Antibody Fv mutations against a Nostoc TonB C-terminal domain-containing protein

This site asks a binder to handle charge and hydrophobic surface side by side. The target, a TonB C-terminal domain-containing protein from an unclassified Nostoc, presents strands and a helix where exposed valines and leucines lie among many arginines and lysines and a few acidic residues. Covering the nonpolar patches means taking water away from their charged neighbours.

Target sequence: MFDLTQHLEQLNFPSGFSGEIVFEFTLNKGRVGRVVLDEKASTLKDAVVVEKIKRSLLLWRVHPSTTGKVILTLHLHV

Starting Fv: VH: QVQLQQSGPEDVKPGASVKISCKASGYSITDEFSNWNWVKQSPGKGLEWLAHIYYDDDTDYNPSLKSRATLTVDKSSSTVYLELRSLTSEDSSVYYCARAEYYDSGFIMDYWGQGTTVTVSS VL: DIVMTQTPSSLPVSLGDQASISCRSSQSLSMSTGSNYLEWYLQKPGQSPKLLIYKVSERFSGVPDRFSGSGSGTDFTLKISRVEAEDLGIYYCFQNYITSYTFGAGTKLELK

Modelled complex:
Amino acid sequence: MFDLTQHLEQLNFPSGFSGEIVFEFTLNKGRVGRVVLDEKASTLKDAVVVEKIKRSLLLWRVHPSTTGKVILTLHLHV
Amino acid sequence: QVQLQQSGPEDVKPGASVKISCKASGYSITDEFSNWNWVKQSPGKGLEWLAHIYYDDDTDYNPSLKSRATLTVDKSSSTVYLELRSLTSEDSSVYYCARAEYYDSGFIMDYWGQGTTVTVSS
Amino acid sequence: DIVMTQTPSSLPVSLGDQASISCRSSQSLSMSTGSNYLEWYLQKPGQSPKLLIYKVSERFSGVPDRFSGSGSGTDFTLKISRVEAEDLGIYYCFQNYITSYTFGAGTKLELK
């Protein structure tokens, strides 16, 4: 099991941002395919922060048998 | 300026194998944000997505290939290969390579090669 | 696999006409966030396919604004407001939501 929380904790975020960010993304045989911000559910939608997380998710790998959709909620307070 | 140049036409017998190349020029792509795709166009049947490969050899194949295909990438020459084995007349088609780049939540096939015609005849 | 059904298979037009092409998917192409993963490609005679529209309605770089895409879920439409000679060819819809990705059978836009 590859730990998504640890993968994302390596990111450095700009100060002055607070809120929740909700993503939906697909996994295709352990690789992230589609990453979409849930704008309705997110209170923090800064384009720089959002894009940084999207690109980090594209680097994340899990077991190759894993296919499906994931809802990710991040709570930022910086 | 991105260009994808594919290898030339192939005339082969049933049961043979073919290996098609697709060379990319005009860009140096950081690895995780692009993949390379193969698309088949058979007469009268339109387009069929076959497979994609990332720079690190991570691949996904259409099950219609029945494990007869292998994609490889040569990073030093920016060339992707499609090997297709145990050919039948149903494999007679034009085969396109296409680069997909990460753009706004997903990968889109933004550049296509010129196509490679494969003819399988006895 | 997600089956993509295009109508019509052939669309005769005069230059300057509005053209409308339909694409229906056998499953929703929508993520729960509302985004839909449908693309439109044009293949002109003797050429490779070229991307026109992604994410239902986003025109790719260099695509004229006479092309517009719309729809959601399972029903999608490509419209051409004023057909020009350079628009003739075969239009394909394509889902890139879940592998294996699939194309529609194509719609041939041709002169009457």

Binder residues are marked HC (heavy chain) or LC (light chain), and unmarked residues belong to the target. Numbering is sequential along each chain and follows no antibody scheme. All structures and binding effects here are predictions, not experimental observations.

1. LC S32G removes a CDR-L1 hydroxyl from a residue that hydrogen bonds to target E24 through both side chain and backbone. Predicted binding is essentially unchanged, and the parent sequence stays. Glycine keeps the backbone bond, which suggests that the side-chain bond adds little.

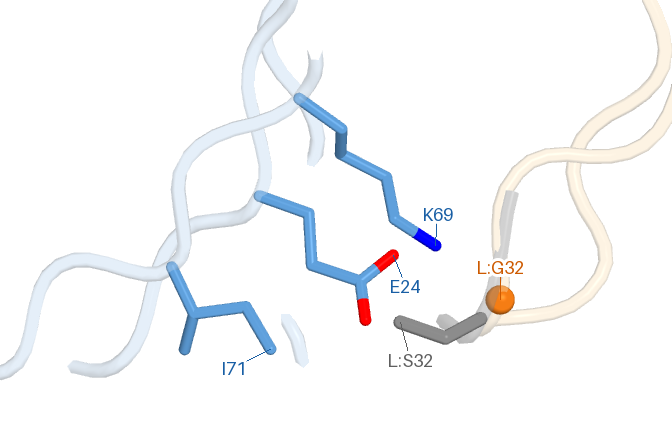
LC S32G near target E24, K69 and I71, with the old side chain in gray, the new in orange and target residues in blue. Throughout, dashed lines are the polar contacts of just the one model drawn; the description keeps to bonds found in a majority of the models.

2. LC Y37F takes the hydroxyl off a CDR-L1 ring lying against target R34 and V36. The mutant scores far above the parent sequence and replaces it. Phenylalanine keeps both contacts, while LC T33 trades its V36 contact for a hydrogen bond to E24. A plain ring probably suits the valine and the aliphatic stem of the arginine because it avoids burying a poorly satisfied hydroxyl.

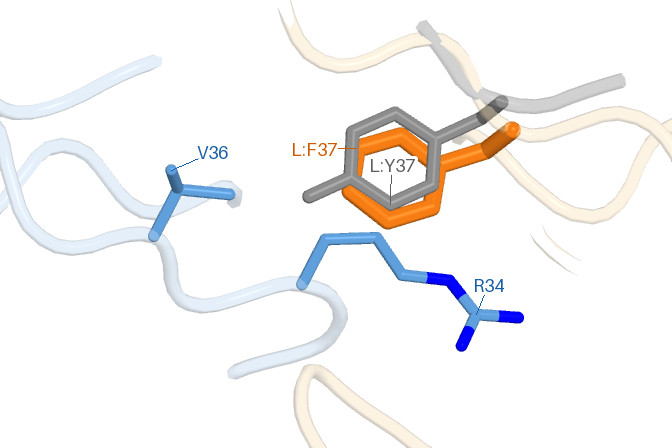
LC Y37F beside target R34 and V36.

3. LC N96Q lengthens a CDR-L3 amide that touches target R34 and hydrogen bonds to it through backbone and side chain. The mutation is predicted to be neutral and is not kept. Glutamine still touches R34 but loses both bonds. New contacts elsewhere, including a bond from HC D60 to N28, may compensate.

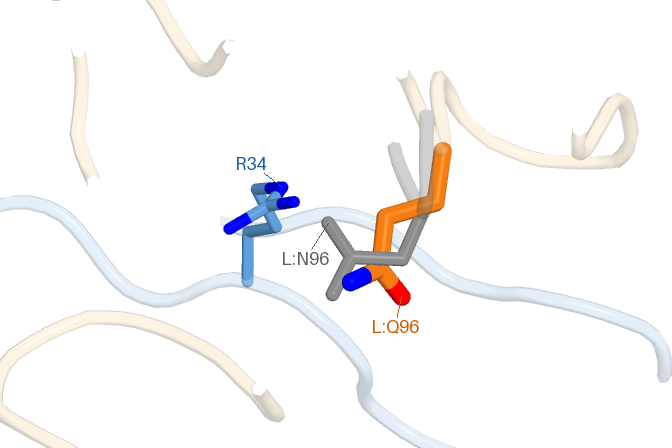
LC N96Q beside target R34.

4. HC Y54I puts a branched aliphatic side chain in CDR-H2, where tyrosine rests against target R31. Predicted binding is greatly reduced, so tyrosine stays. The mutant cannot be placed reliably on the target, and the loss of a favorable ring-to-arginine interaction is only an inference.

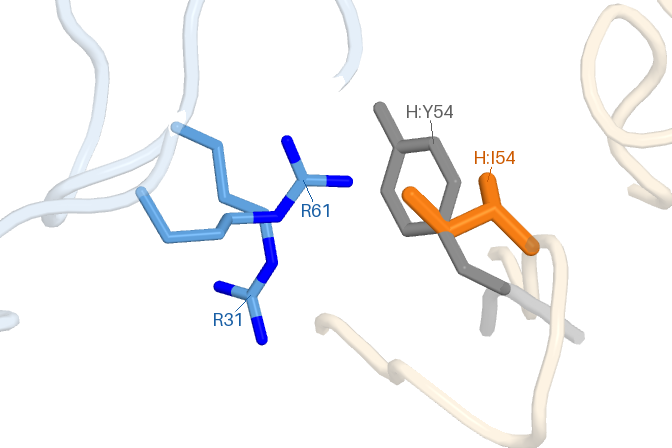
HC Y54I with target R31 and R61.

5. HC D60M replaces the CDR-H2 aspartate that forms a salt bridge with target K29. The mutant scores level with the parent sequence, which is retained. Methionine only grazes K29. The salt bridge may repay little more than the cost of desolvating its charges.

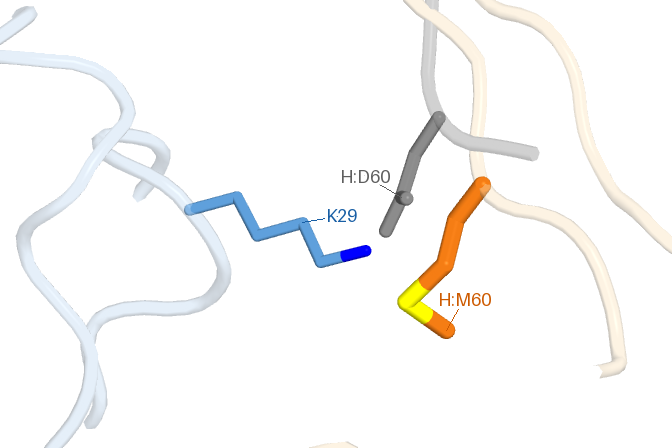
HC D60M beside target K29.

6. HC Y54D exchanges the ring against target R31 for a carboxylate. This is predicted to be strongly deleterious and is dropped. No dependable bound structure emerges. Since neither isoleucine nor aspartate substitutes for tyrosine, its broad aromatic face probably matters more than hydrophobicity or complementary charge alone.

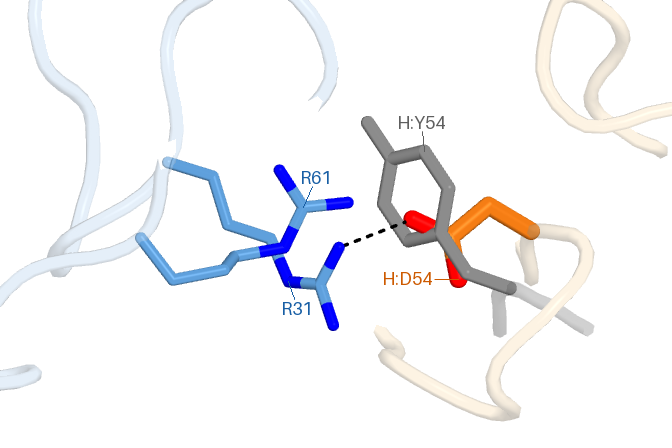
HC Y54D with target R31 and R61.

7. HC D56E/HC S105A lengthens a CDR-H2 acid paired with target R31 and R61, and trims a CDR-H3 serine whose backbone and hydroxyl both bond to the V35 backbone. The mutant is predicted to bind far more weakly and is discarded. Its docking is too uncertain to interpret. Either mutation could upset closely spaced polar contacts.

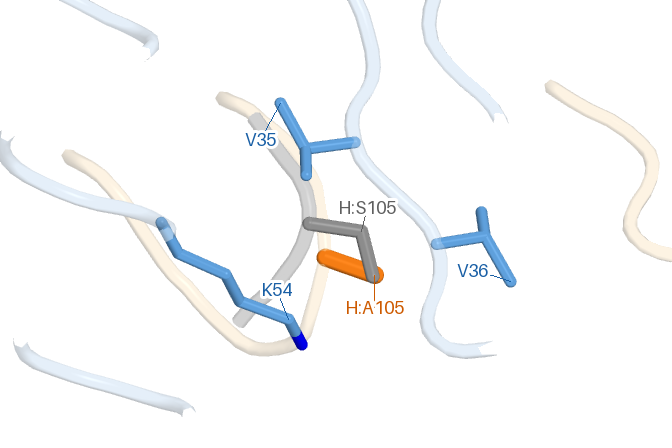
HC S105A near target V35, V36 and K54.

8. HC F107I/LC F37H changes two rings. HC F107, in CDR-H3, touches target L58 and bonds to R34 through its backbone, while LC F37 covers R34 and V36. Predicted binding is sharply reduced, and both phenylalanines stay. There is no trustworthy complex to inspect, but poorer nonpolar packing at either position is plausible.

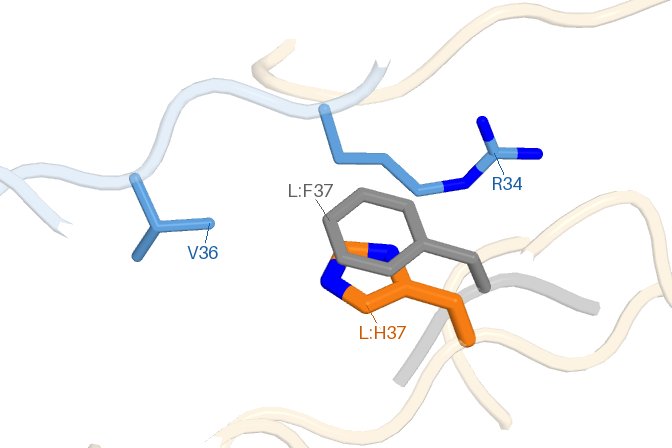
LC F37H beside target R34 and V36.

9. HC F33G/LC M31F removes a CDR-H1 ring from target helix residues R55, L58 and L59, and enlarges a CDR-L1 residue touching E24, F25 and V36. The mutant scores below the parent sequence and is set aside. Glycine scarcely reaches L58. The new phenylalanine contacts E24, T26, R34 and V36, but LC T33 loses its hold on E24. The cost could come from the uncovered helix, the disturbed loop or both.

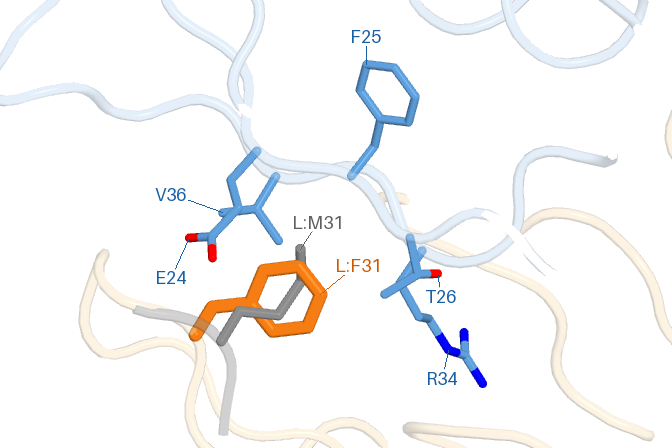
LC M31F among target E24, F25, T26, R34 and V36.

10. HC F107G/LC I98T strips the ring that meets target L58 and alters a CDR-L3 residue with no consistent target contact. The pair is predicted to be highly deleterious and is not kept. Glycine only brushes R34, threonine finds no lasting partner, and HC S105 loses its backbone-to-backbone bond with V35. The ring may help position CDR-H3, though its effect is not isolated.

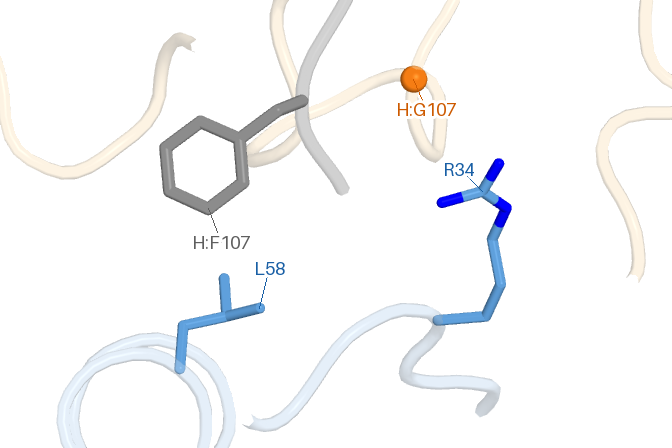
HC F107G with target R34 and L58.

11. LC S30L/LC S32D changes two CDR-L1 serines, the first just reaching target K69 and the second bonded to E24. Predicted binding is about the same, and the parent sequence stands. Leucine makes no stable contact. Aspartate keeps the backbone bond and pairs with K69, a gain perhaps cancelled by repulsion from nearby E24.

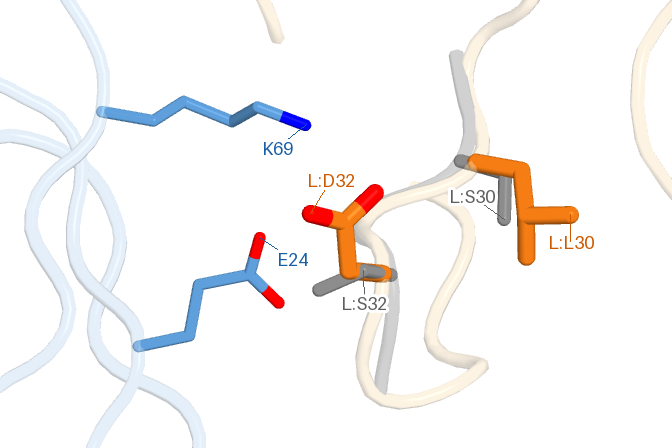
LC S30L/LC S32D near target E24 and K69.

12. HC Y102H/LC S32T shrinks a CDR-H3 ring on target L58 and adds a methyl to the serine bonded to E24. Predicted binding is improved, and both mutations enter the parent sequence. Histidine keeps L58, reaches R55 and hydrogen bonds to E51, while threonine preserves both E24 bonds. The added helix contacts are a plausible reason, but the two contributions cannot be separated.

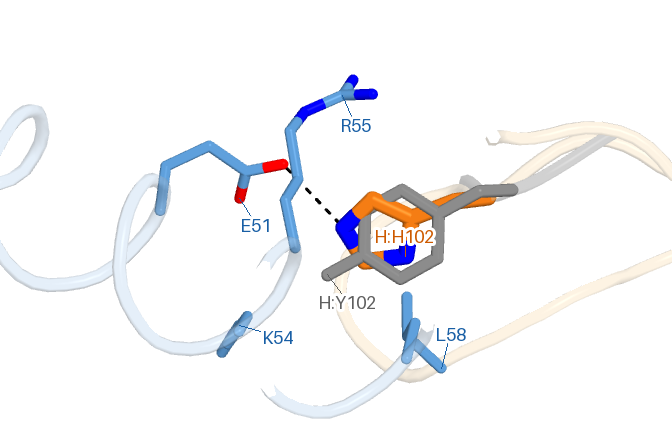
HC Y102H with target E51, K54, R55 and L58.

13. HC D60N/HC G106P neutralizes the partner of target K29 and stiffens CDR-H3 at a glycine lightly touching G33, R34, V35 and L58. The mutant scores far below the parent sequence and is dropped. Asparagine loses the salt bridge, proline leans on R34, and the bonds from HC H102 to E51 and HC D104 to K54 disappear. Because HC D60M is tolerated, loop distortion by proline seems the likelier cause.

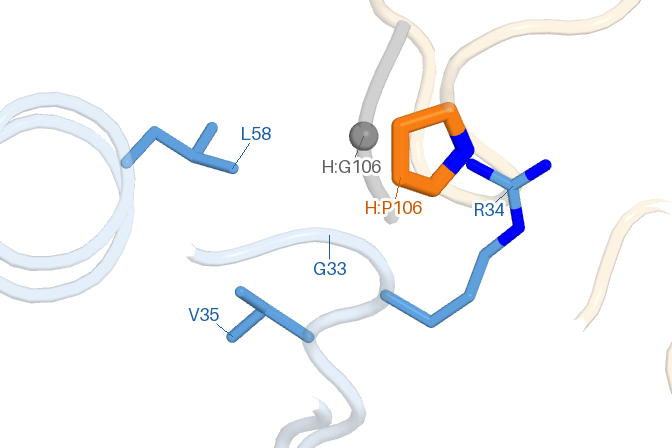
HC G106P near target G33, R34, V35 and L58.

14. HC S105G/LC Y97Q removes the hydroxyl bonded to the target V35 backbone and a CDR-L3 ring against T26. This mutant is predicted to bind more weakly, so neither mutation is carried forward. Glycine retains only the backbone pairing, and glutamine hardly touches R34. Lost packing or a looser CDR-H3 may outweigh the bonds to R34 gained by LC N96 and LC Y101.

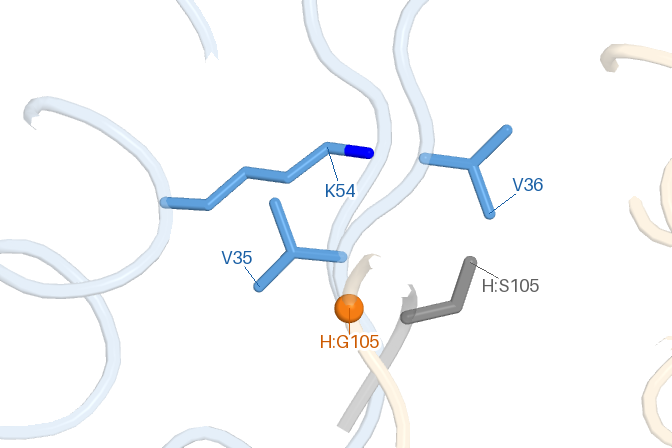
HC S105G near target V35, V36 and K54.

15. HC G106F/HC F107L adds a ring at the glycine beside target R34 and L58, and removes the ring from its neighbour, whose backbone bonds to R34. Predicted binding is much reduced, and the parent sequence stays. The new phenylalanine finds no steady partner, and leucine merely skims R34. HC H102 and HC D104 again lose their bonds to the helix, suggesting a shifted loop.

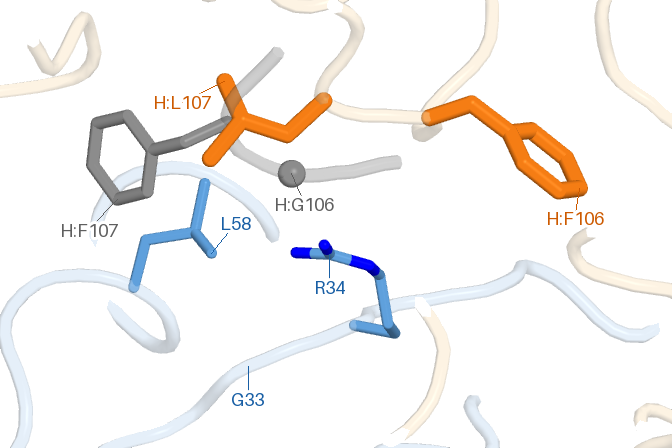
HC G106F/HC F107L with target G33, R34 and L58.

16. HC G106D/LC N96Q puts an acid at that same glycine and lengthens an asparagine that touches target R34 and bonds to it through the backbone. The pair is predicted to be beneficial, and the mutant becomes the parent sequence. Aspartate forms a salt bridge with R34, and glutamine keeps the backbone bond. HC H102 switches its bond from E51 to the G33 backbone, and HC D56 releases R61. Since LC N96Q alone is neutral in an earlier background, the new charge pair is the likelier source of the gain.

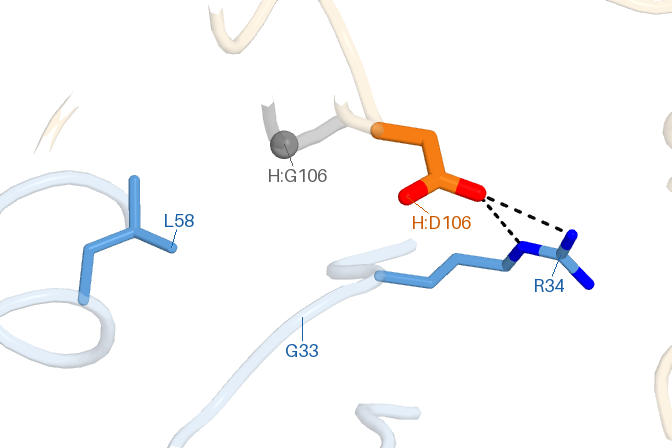
HC G106D with target G33, R34 and L58.

17. LC T32Y/LC Y101S enlarges the threonine bonded to target E24 and K69, and shortens a CDR-L3 tyrosine bonded to N28. The mutant scores far below the parent sequence and is not kept. The new tyrosine lies against E24 and I71 but retains only the backbone bond, while serine has no regular contact. CDR-H3 also loses bonds to G33, V35 and K54, a wider change that the local contacts do not explain.

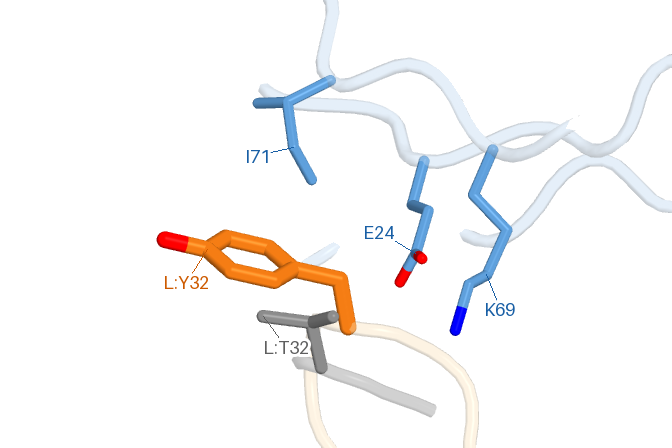
LC T32Y near target E24, K69 and I71.

The best design overall is mutant 16, which carries HC Y102H/HC G106D/LC S32T/LC Y37F/LC N96Q. It is predicted to bind far more tightly than the starting Fv, and its interface is modelled with confidence.

Final Fv: VH: QVQLQQSGPEDVKPGASVKISCKASGYSITDEFSNWNWVKQSPGKGLEWLAHIYYDDDTDYNPSLKSRATLTVDKSSSTVYLELRSLTSEDSSVYYCARAEHYDSDFIMDYWGQGTTVTVSS VL: DIVMTQTPSSLPVSLGDQASISCRSSQSLSMTTGSNFLEWYLQKPGQSPKLLIYKVSERFSGVPDRFSGSGSGTDFTLKISRVEAEDLGIYYCFQQYITSYTFGAGTKLELK

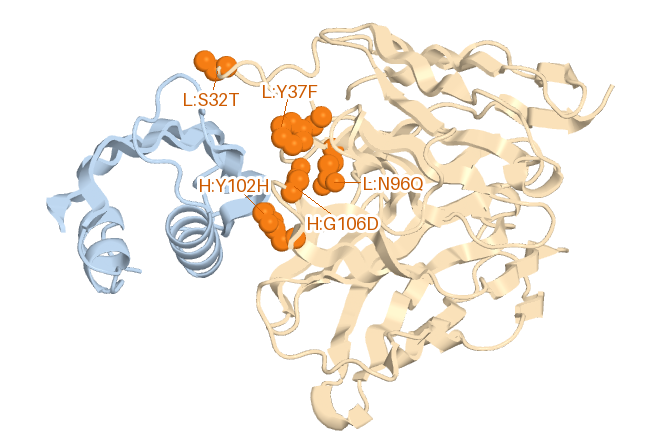
The final complex, with the target in pale blue, the binder in pale orange and side chains that differ from the start as orange spheres.

The predictions favor meeting target R31 and R34 each with a ring and nearby negative charge. R31 takes HC Y54, flanked by HC D56 and HC D58. R34 takes HC D106 and the hydroxyl-free ring of LC F37, which also covers V36. Single mutations support the two rings directly. Paired mutations give less certain support to phenylalanines at HC 33 and HC 107 and histidine at HC 102 around target L58, and to serine at HC 105 against the V35 backbone. At LC 32, small residues that keep the backbone bond to E24 are tolerated, and the salt bridge at HC 60 appears dispensable.

The predictions disfavor isoleucine or aspartate at HC 54. On the evidence of paired mutations, they also argue against removing the interface phenylalanines, deleting the HC S105 hydroxyl, placing proline or a bulky ring at HC 106, and combining a large residue at LC 32 with the loss of LC Y101.